Biochemist: The target is the bacterial thiamine biosynthesis protein ThiS: MKVRLRNPDRELEVSGDRRVHDVLVELGIDPDTVLVIRDRELLTREDRVGEQDLVEIRPVISGGAGRTT

The starting design is an antibody Fv, with heavy (HC) and light (LC) chains each numbered sequentially: VH: EVQLVESGGGLVQPGGSLRLSCAASGYSISKYGMHWVRQAPGKGLEWIGGIIFPRGYTIFSPKFKGRFTISADTSKNTAYLQMNSLRAEDTAVYYCARFDFFVSYEYWGQGTLVTVSS VL: DIQMTQSPSSLSASVGDRVTITCRASSSIDDDYLHWYQQKPGKAPKLLIYSASSLQSGVPSRFSGSRSGTDFTLTISSLQPEDFATYYCQQDEDYPTFGQGTKVEIK

A model of the two together, with the target as the first chain:
Amino acid sequence: MKVRLRNPDRELEVSGDRRVHDVLVELGIDPDTVLVIRDRELLTREDRVGEQDLVEIRPVISGGAGRTT
Amino acid sequence: EVQLVESGGGLVQPGGSLRLSCAASGYSISKYGMHWVRQAPGKGLEWIGGIIFPRGYTIFSPKFKGRFTISADTSKNTAYLQMNSLRAEDTAVYYCARFDFFVSYEYWGQGTLVTVSS
Amino acid sequence: DIQMTQSPSSLSASVGDRVTITCRASSSIDDDYLHWYQQKPGKAPKLLIYSASSLQSGVPSRFSGSRSGTDFTLTISSLQPEDFATYYCQQDEDYPTFGQGTKVEIK
């Protein structure tokens, strides 16, 4: 499956047929720091991705200019 | 058919508080972001902040930090903007818009007017 | 923050004119993150162009977007009566920001 990372922009090939969480762990990405997108929809860590998927990973801008409760 | 409907606008005194609602239909708000954008009379568009699912992270323009909060109730398919310590310059039409990382703000509500007046 | 500066702030044009509106980013942004909106009085903004040059569904082909360096351009090839409105650019590479708007008026 293809993974598109943002900031910096790059593409990687990884094995599919896994949970999003397992892909992030393999890539060394803290799941709490990113958003995962397939087909314009946000995925959860528990969603499964297939071998033919294109998945985009973006940093979460936690709190933006401020924190919330 | 995707629809967003803002409500909760009205007249409020300076220093007051108001909660706006954005009711979504035609999709689950947990699949996209929901952002708030305002427009003062005769002025341009100003981004306030947004909530991003599934974890409900919020992001804010530096201008609104500490006065406004954004929340959602996914069981009601509704997002909220809580506004505190309101000032005259907060008088605006407040829009909610669905955020999509591909096309940005494809769907907007029709807005709700907030008037802050002594 | 990435600031978006539109020019001109307003313009007057006749039906059939070619209209060009420019939006400059304060730092380099990827095309994927630049979008254009049309807004008529009393209405919500309407998405026209996403990712600098991609036409939103249902938007007439007389609208187009392009880029040169840090300058993004919205072009209306032949202005129609329904195109008199205010136009905004917006980026979402970082926290979303809008340009200040360009009002297109009847000459």

How does it sit on the target?

Structural biologist: The prediction finds no reliable placement for it. Every structure and outcome we discuss is computed rather than measured, with each swap judged by how a model rates the interface.

Biochemist: What does HC R55D/T58I do in CDR-H2?

Structural biologist: It ranks lower than the start. It reverses a charge and replaces a hydroxyl with a greasier side chain, but neither version docks convincingly, so contacts cannot explain the drop.

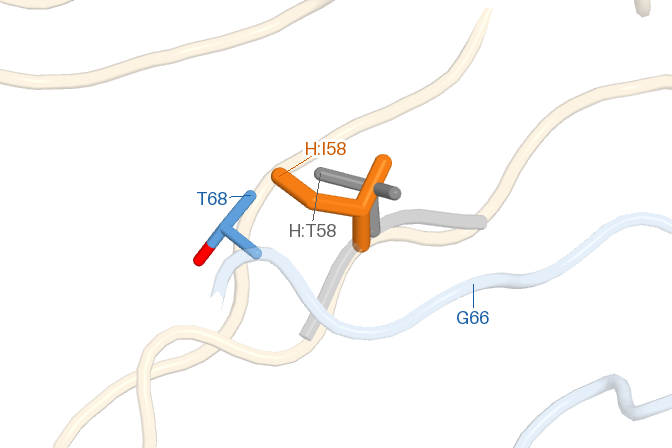
HC T58I near target G66 and T68, with the old binder laid onto the new pose; close-ups show old side chains in gray, new ones in orange and target residues in blue. The close-ups each come from a single predicted structure, whose polar contacts are dashed; only those that persist from model to model count as bonds in the text.

Biochemist: And LC Y95G, in CDR-L3?

Structural biologist: The ranking is essentially unchanged. The placement is uncertain with or without the aromatic ring, so we keep the starting sequence.

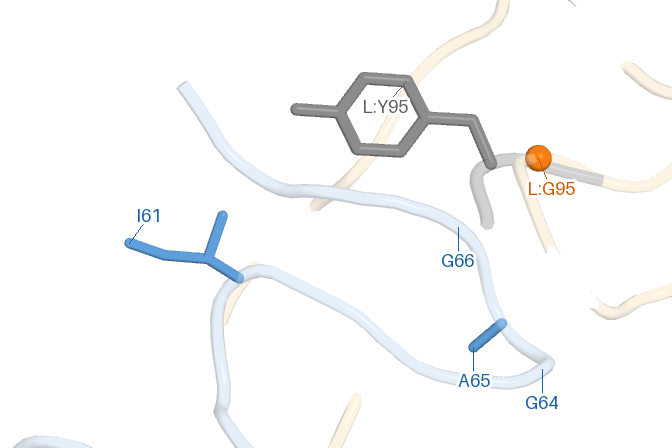
LC Y95G with target I61, G64, A65 and G66.

Biochemist: How about HC K31R/I59H?

Structural biologist: This mutant is predicted to boost binding and becomes the parent sequence. A credible pose appears. HC R31, in CDR-H1, rests against target E41, forms a salt bridge with D47 and hydrogen-bonds to the L42 backbone, partly through its own backbone. HC H59, in CDR-H2, only grazes target G63. Arginine's broad, hydrogen-bonding head plausibly suits that acidic patch, though neither swap is tested alone.

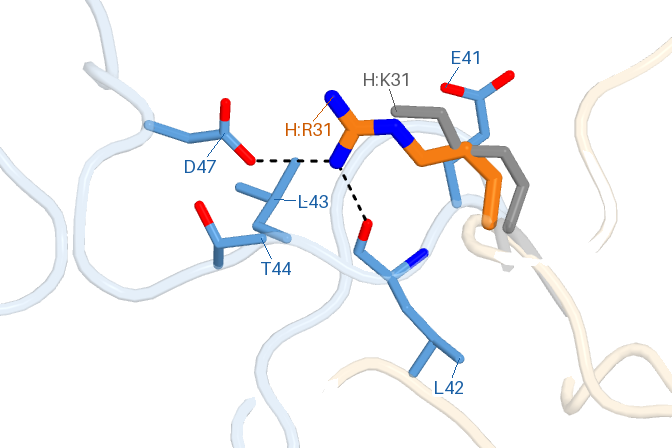
HC K31R with target E41, L42, L43, T44 and D47.

Biochemist: What comes of LC D94E?

Structural biologist: It ranks about level and is not kept. The aspartate in CDR-L3 has no stable partner, and the longer glutamate just brushes target R67 as the pose shifts.

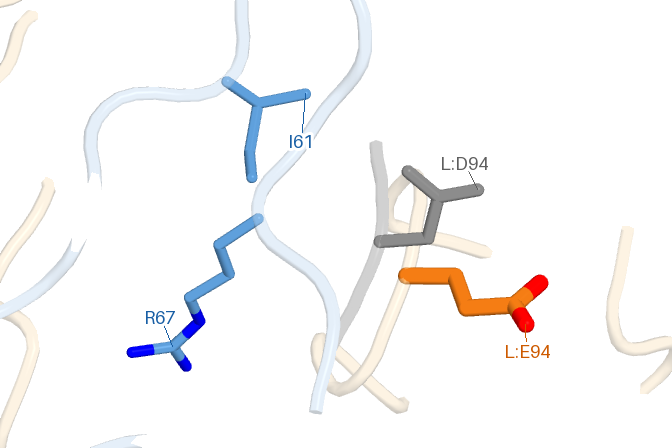
LC D94E with target I61 and R67.

Biochemist: Take HC F53R/F101I/E106V.

Structural biologist: That is expected to hurt badly, and the pose becomes unreliable. In the parent sequence, HC F53 lightly touches target L35 and L42. In CDR-H3, HC F101 lies against target L35, I37 and R58, while HC E106 pairs with target R40. Adding charge beside leucines, removing a ring and deleting a salt bridge could each contribute.

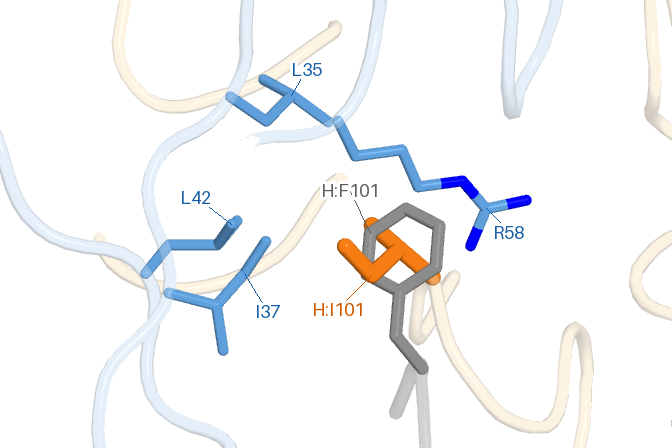
HC F101I with target L35, I37, L42 and R58.

Biochemist: What about HC S30W/R31K/Y32R, all in CDR-H1?

Structural biologist: It ranks far lower, with no dependable docking. HC S30 normally skims target L42, and HC Y32 leans on target E41. Lysine keeps the charge of HC R31 but may not reproduce its bonds to target L42 and D47. The bulky tryptophan or the lost tyrosine could equally be responsible.

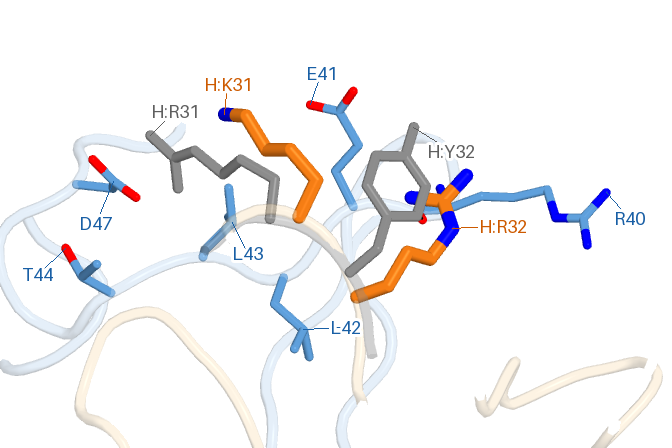
HC R31K/Y32R with target R40, E41, L42, L43, T44 and D47.

Biochemist: And HC D100L on its own?

Structural biologist: The calculation disfavors it. This CDR-H3 aspartate nestles against target R40 and forms a salt bridge with it. Leucine is roughly similar in shape but uncharged, and the pose loses its certainty, which suggests the charge pairing matters.

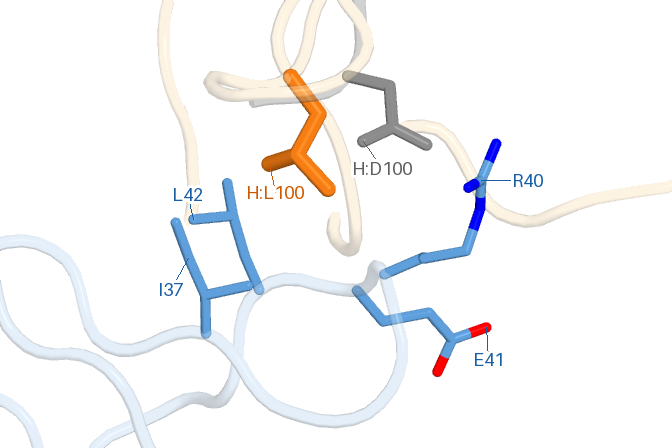
HC D100L with target I37, R40, E41 and L42.

Biochemist: How does HC Y57M fare?

Structural biologist: It makes little predicted difference, so the parent sequence stays. The CDR-H2 tyrosine hydrogen-bonds to the backbone of target D32 and sits against V60. Methionine keeps only the V60 contact, in a shifted pose, so that hydrogen bond looks dispensable.

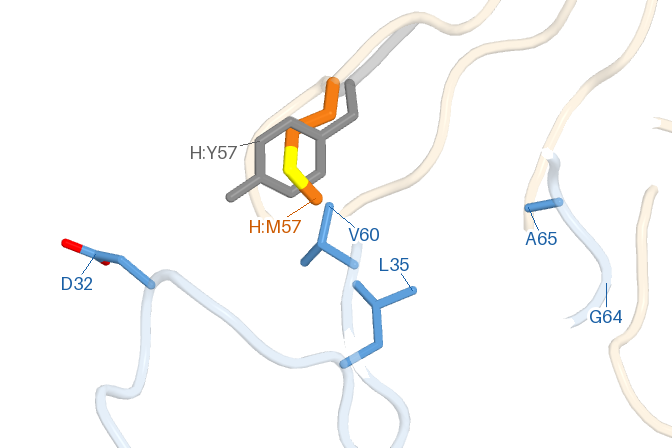
HC Y57M with target D32, L35, V60, G64 and A65.

Biochemist: What happens with HC R55G/H59I/E106A?

Structural biologist: It is predicted to diminish binding sharply, and no trustworthy pose remains. The swaps remove the salt bridges from HC R55 to target D32 and from HC E106 to target R40, along with the histidine that grazes target G63. Lost charge pairing is a reasonable suspect, but the effects cannot be separated.

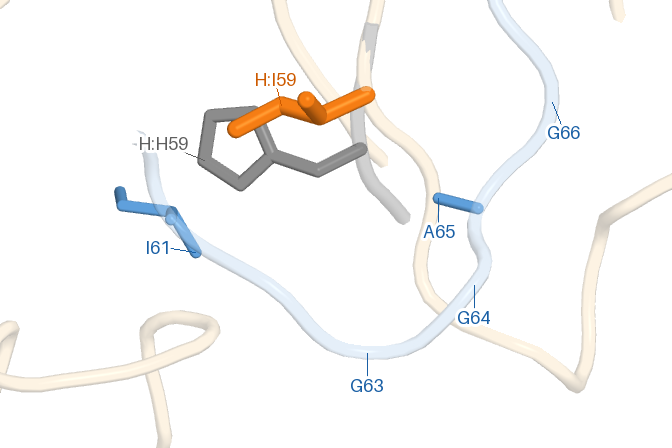
HC H59I with target I61, G63, G64, A65 and G66.

Biochemist: And HC D100Y?

Structural biologist: This mutant ranks far lower and has no clear placement. Like leucine, tyrosine cannot form the salt bridge to target R40, and its bulk may add crowding. Both results point toward a small acid here.

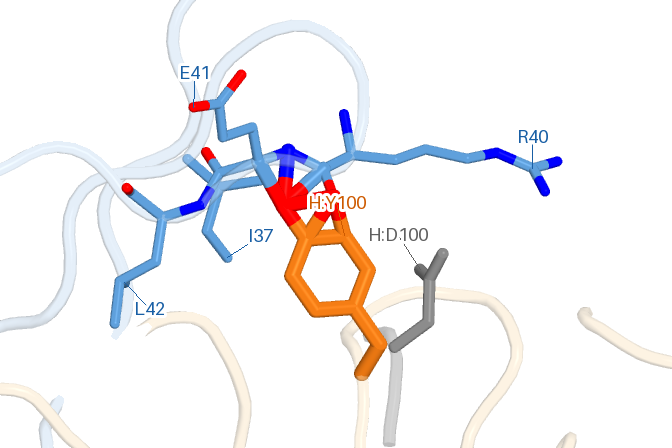
HC D100Y with target I37, R40, E41 and L42.

Biochemist: What does LC Y33E do in CDR-L1?

Structural biologist: It is favored by the calculation, and we carry it forward. The tyrosine's hydrogen bond to target R6 disappears, the pose shifts, and the glutamate finds no lasting partner. The contacts don't explain the gain, though an acid may suit the arginines in this region.

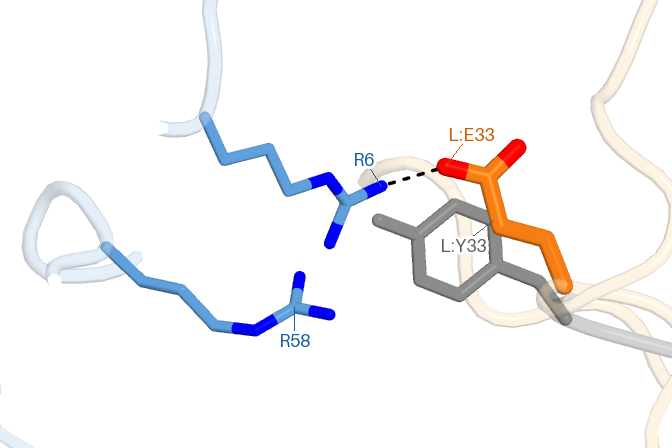
LC Y33E with target R6 and R58.

Biochemist: How about HC Y32E/T58V/V103D?

Structural biologist: It is expected to hurt a great deal, leaving the docking unresolved. HC Y32 lies against target E41, so glutamate there could repel it. HC V103, in CDR-H3, presses on target R40, and HC T58 brushes target G63 and G64. The new aspartate might seem to suit R40, but any benefit is invisible in this combination.

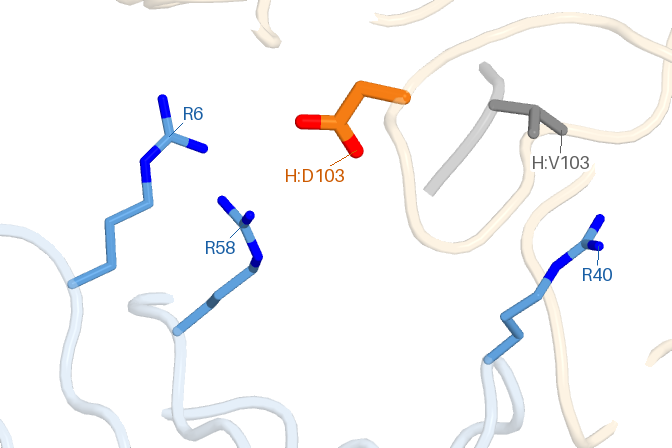
HC V103D with target R6, R40 and R58, the mutant laid onto the earlier design's pose.

Biochemist: And HC Y32N/R98K?

Structural biologist: The calculation strongly disfavors it. Asparagine only skims target R40, E41 and L42, whereas the tyrosine sits firmly on E41. In CDR-H3, HC R98 lies close to the like-charged target R40, and lysine makes no consistent contact. The shifted pose adds packing between HC P54 and target L43 and a salt bridge between LC D32 and target R6. These evidently don't compensate, perhaps for the missing ring.

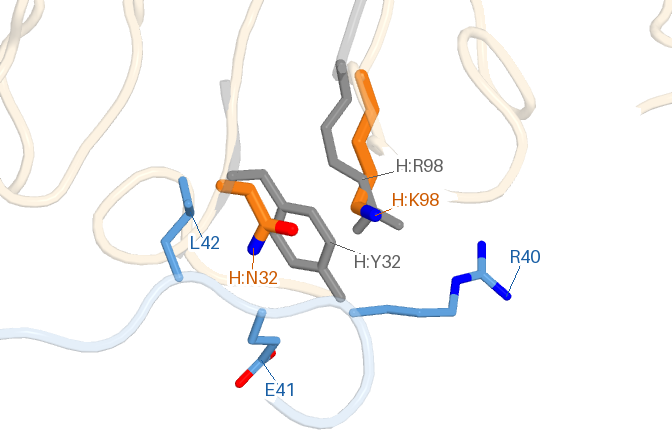
HC Y32N/R98K with target R40, E41 and L42.

Biochemist: What about HC G56D/T58S?

Structural biologist: It ranks about the same and is set aside. HC position 56 has no regular partner either way, and serine gives up threonine's light touch on target G63 and G64. HC I52 also loses its packing on target L42, and HC Y57 its bond to the target D32 backbone, at no apparent net cost.

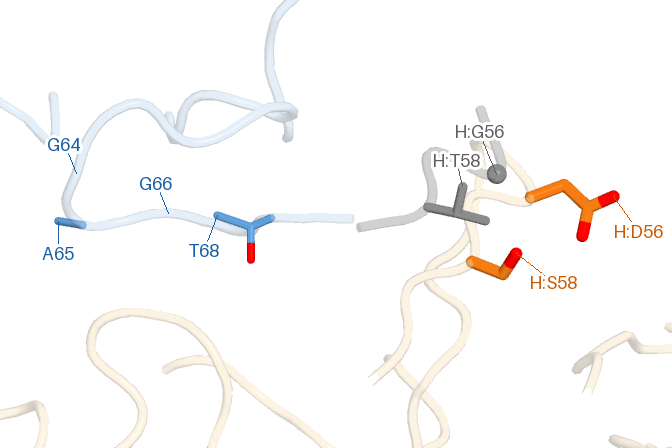
HC G56D/T58S with target G64, A65, G66 and T68.

Biochemist: Consider HC R55N/Y57F together with LC E33Y.

Structural biologist: That is predicted to diminish binding. HC R55 packs and pairs with target D32, despite the nearby positive R45, whereas asparagine merely grazes target V34, L35 and V60. HC F57 keeps the V60 contact but cannot bond to the D32 backbone. The restored LC Y33 brushes target R6 and R58, and HC I52 comes off target L42. Losing the salt bridge and undoing a favored swap are both plausible causes.

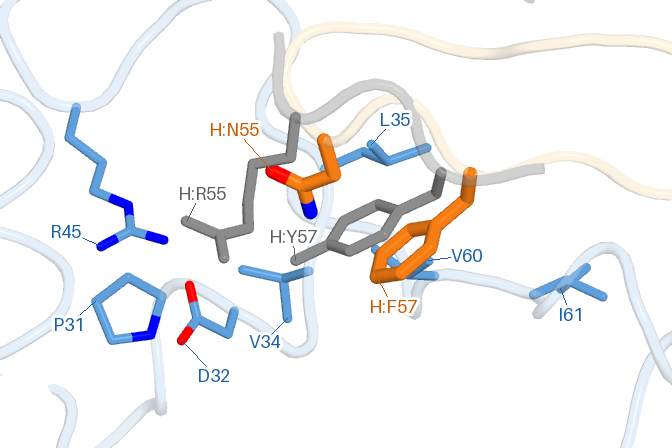
HC R55N/Y57F with target P31, D32, V34, L35, R45, V60 and I61.

Biochemist: And HC G33W/Y57G with LC D94E?

Structural biologist: This mutant ranks higher and is the new parent sequence. HC G33, in CDR-H1, hardly reaches target L42, while tryptophan settles against target L35 and A65. HC G57 abandons the tyrosine's contacts with target D32 and V60, and HC I52 leaves target L42. LC position 94 trades a light touch on target I61 and S62 for one on G66 and T68. The new hydrophobic packing is an appealing explanation, but no mutant isolates it.

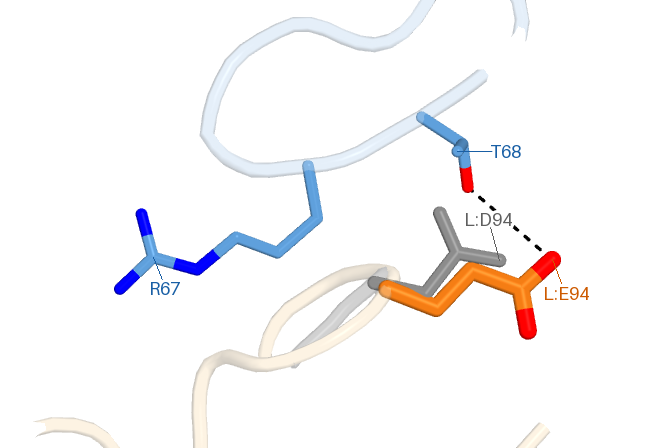
LC D94E with target R67 and T68, the old binder laid onto the new pose.

Biochemist: What does HC I52L do?

Structural biologist: It is expected to help, and we keep it. The CDR-H2 isoleucine now has no stable contact, while leucine just reaches target G64 and A65. Branching farther from the backbone may fit better, although such faint contacts explain little.

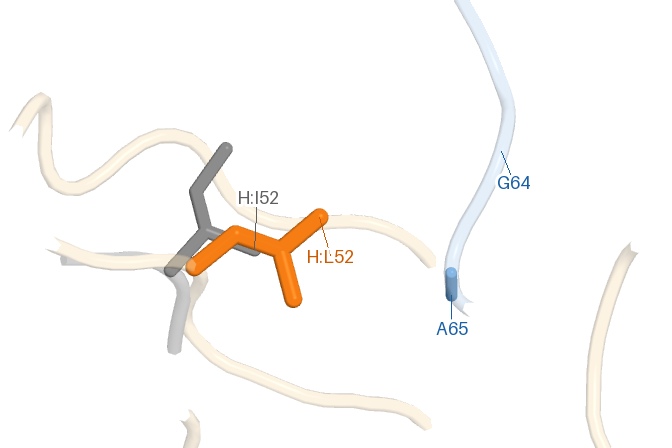
HC I52L with target G64 and A65.

Biochemist: How about HC Y32R with LC H35N/Y95V?

Structural biologist: It ranks far lower, and the placement becomes doubtful. HC Y32 rests on target R40 and E41, so arginine would put like charges together at R40. LC H35, in CDR-L1, hydrogen-bonds to target R67, and LC Y95 skims target A65 and G66. Any of the three swaps could be costly.

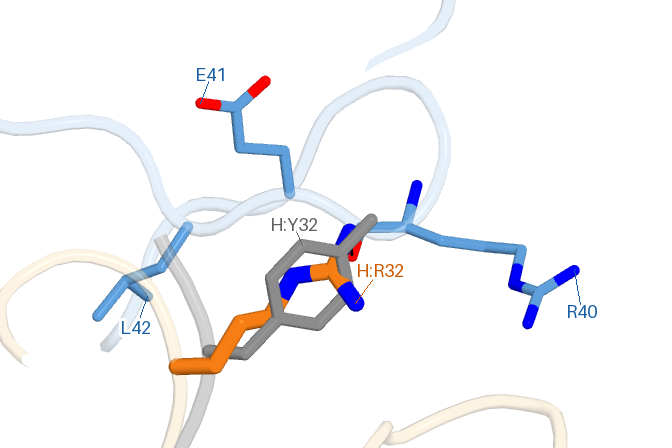
HC Y32R with target R40, E41 and L42.

Biochemist: Which design comes out best overall?

Structural biologist: The one carrying HC K31R/G33W/I52L/Y57G/I59H and LC Y33E/D94E. It ranks far higher than the start, though its predicted interface is only moderately confident.

Its sequence is: VH: EVQLVESGGGLVQPGGSLRLSCAASGYSISRYWMHWVRQAPGKGLEWIGGILFPRGGTHFSPKFKGRFTISADTSKNTAYLQMNSLRAEDTAVYYCARFDFFVSYEYWGQGTLVTVSS VL: DIQMTQSPSSLSASVGDRVTITCRASSSIDDDELHWYQQKPGKAPKLLIYSASSLQSGVPSRFSGSRSGTDFTLTISSLQPEDFATYYCQQDEEYPTFGQGTKVEIK

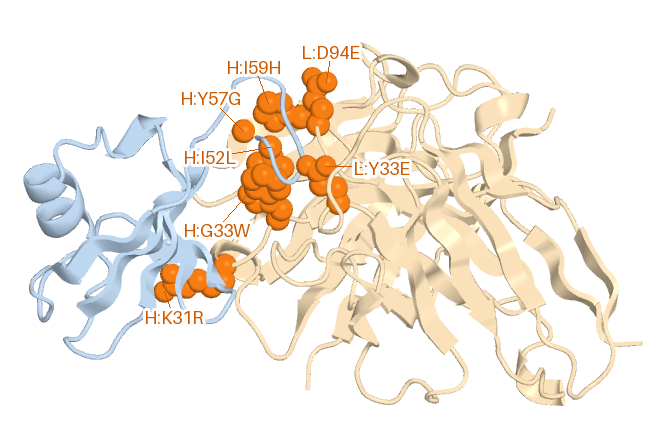
The whole final complex, with the target in pale blue, the binder in pale orange and side chains that differ from the start as orange spheres.

Biochemist: So what does this target want from a binder?

Structural biologist: The predictions favor acids and nonpolar packing around target R40. HC D100 and E106 supply salt bridges, while HC Y32, F102 and V103 lie against it. Next door, they favor arginine at HC 31, reaching target D47 and the L42 backbone.

Large aromatic side chains cover the hydrophobic patch: HC F101 on target L35, I37 and R58, and HC W33 on L35 and A65. HC R55 bonds to the target D32 backbone.

The target's flexible-looking tail is held by both chains. HC H59 lies on target G63 and G64, and framework HC W47 on A65, where leucine at HC 52 is also preferred nearby. Target R67 pairs with LC D92, hydrogen-bonds with LC H35 and packs against LC E33. LC residues 92 to 94 bond to the tail through their backbones, so loop shape probably matters alongside charge.

The clearest thing to avoid is replacing HC D100 with a hydrophobic or aromatic residue. Every mutant that alters HC Y32, R55 or E106 also ranks lower, although always alongside other swaps. HC positions 56 to 58 look more forgiving.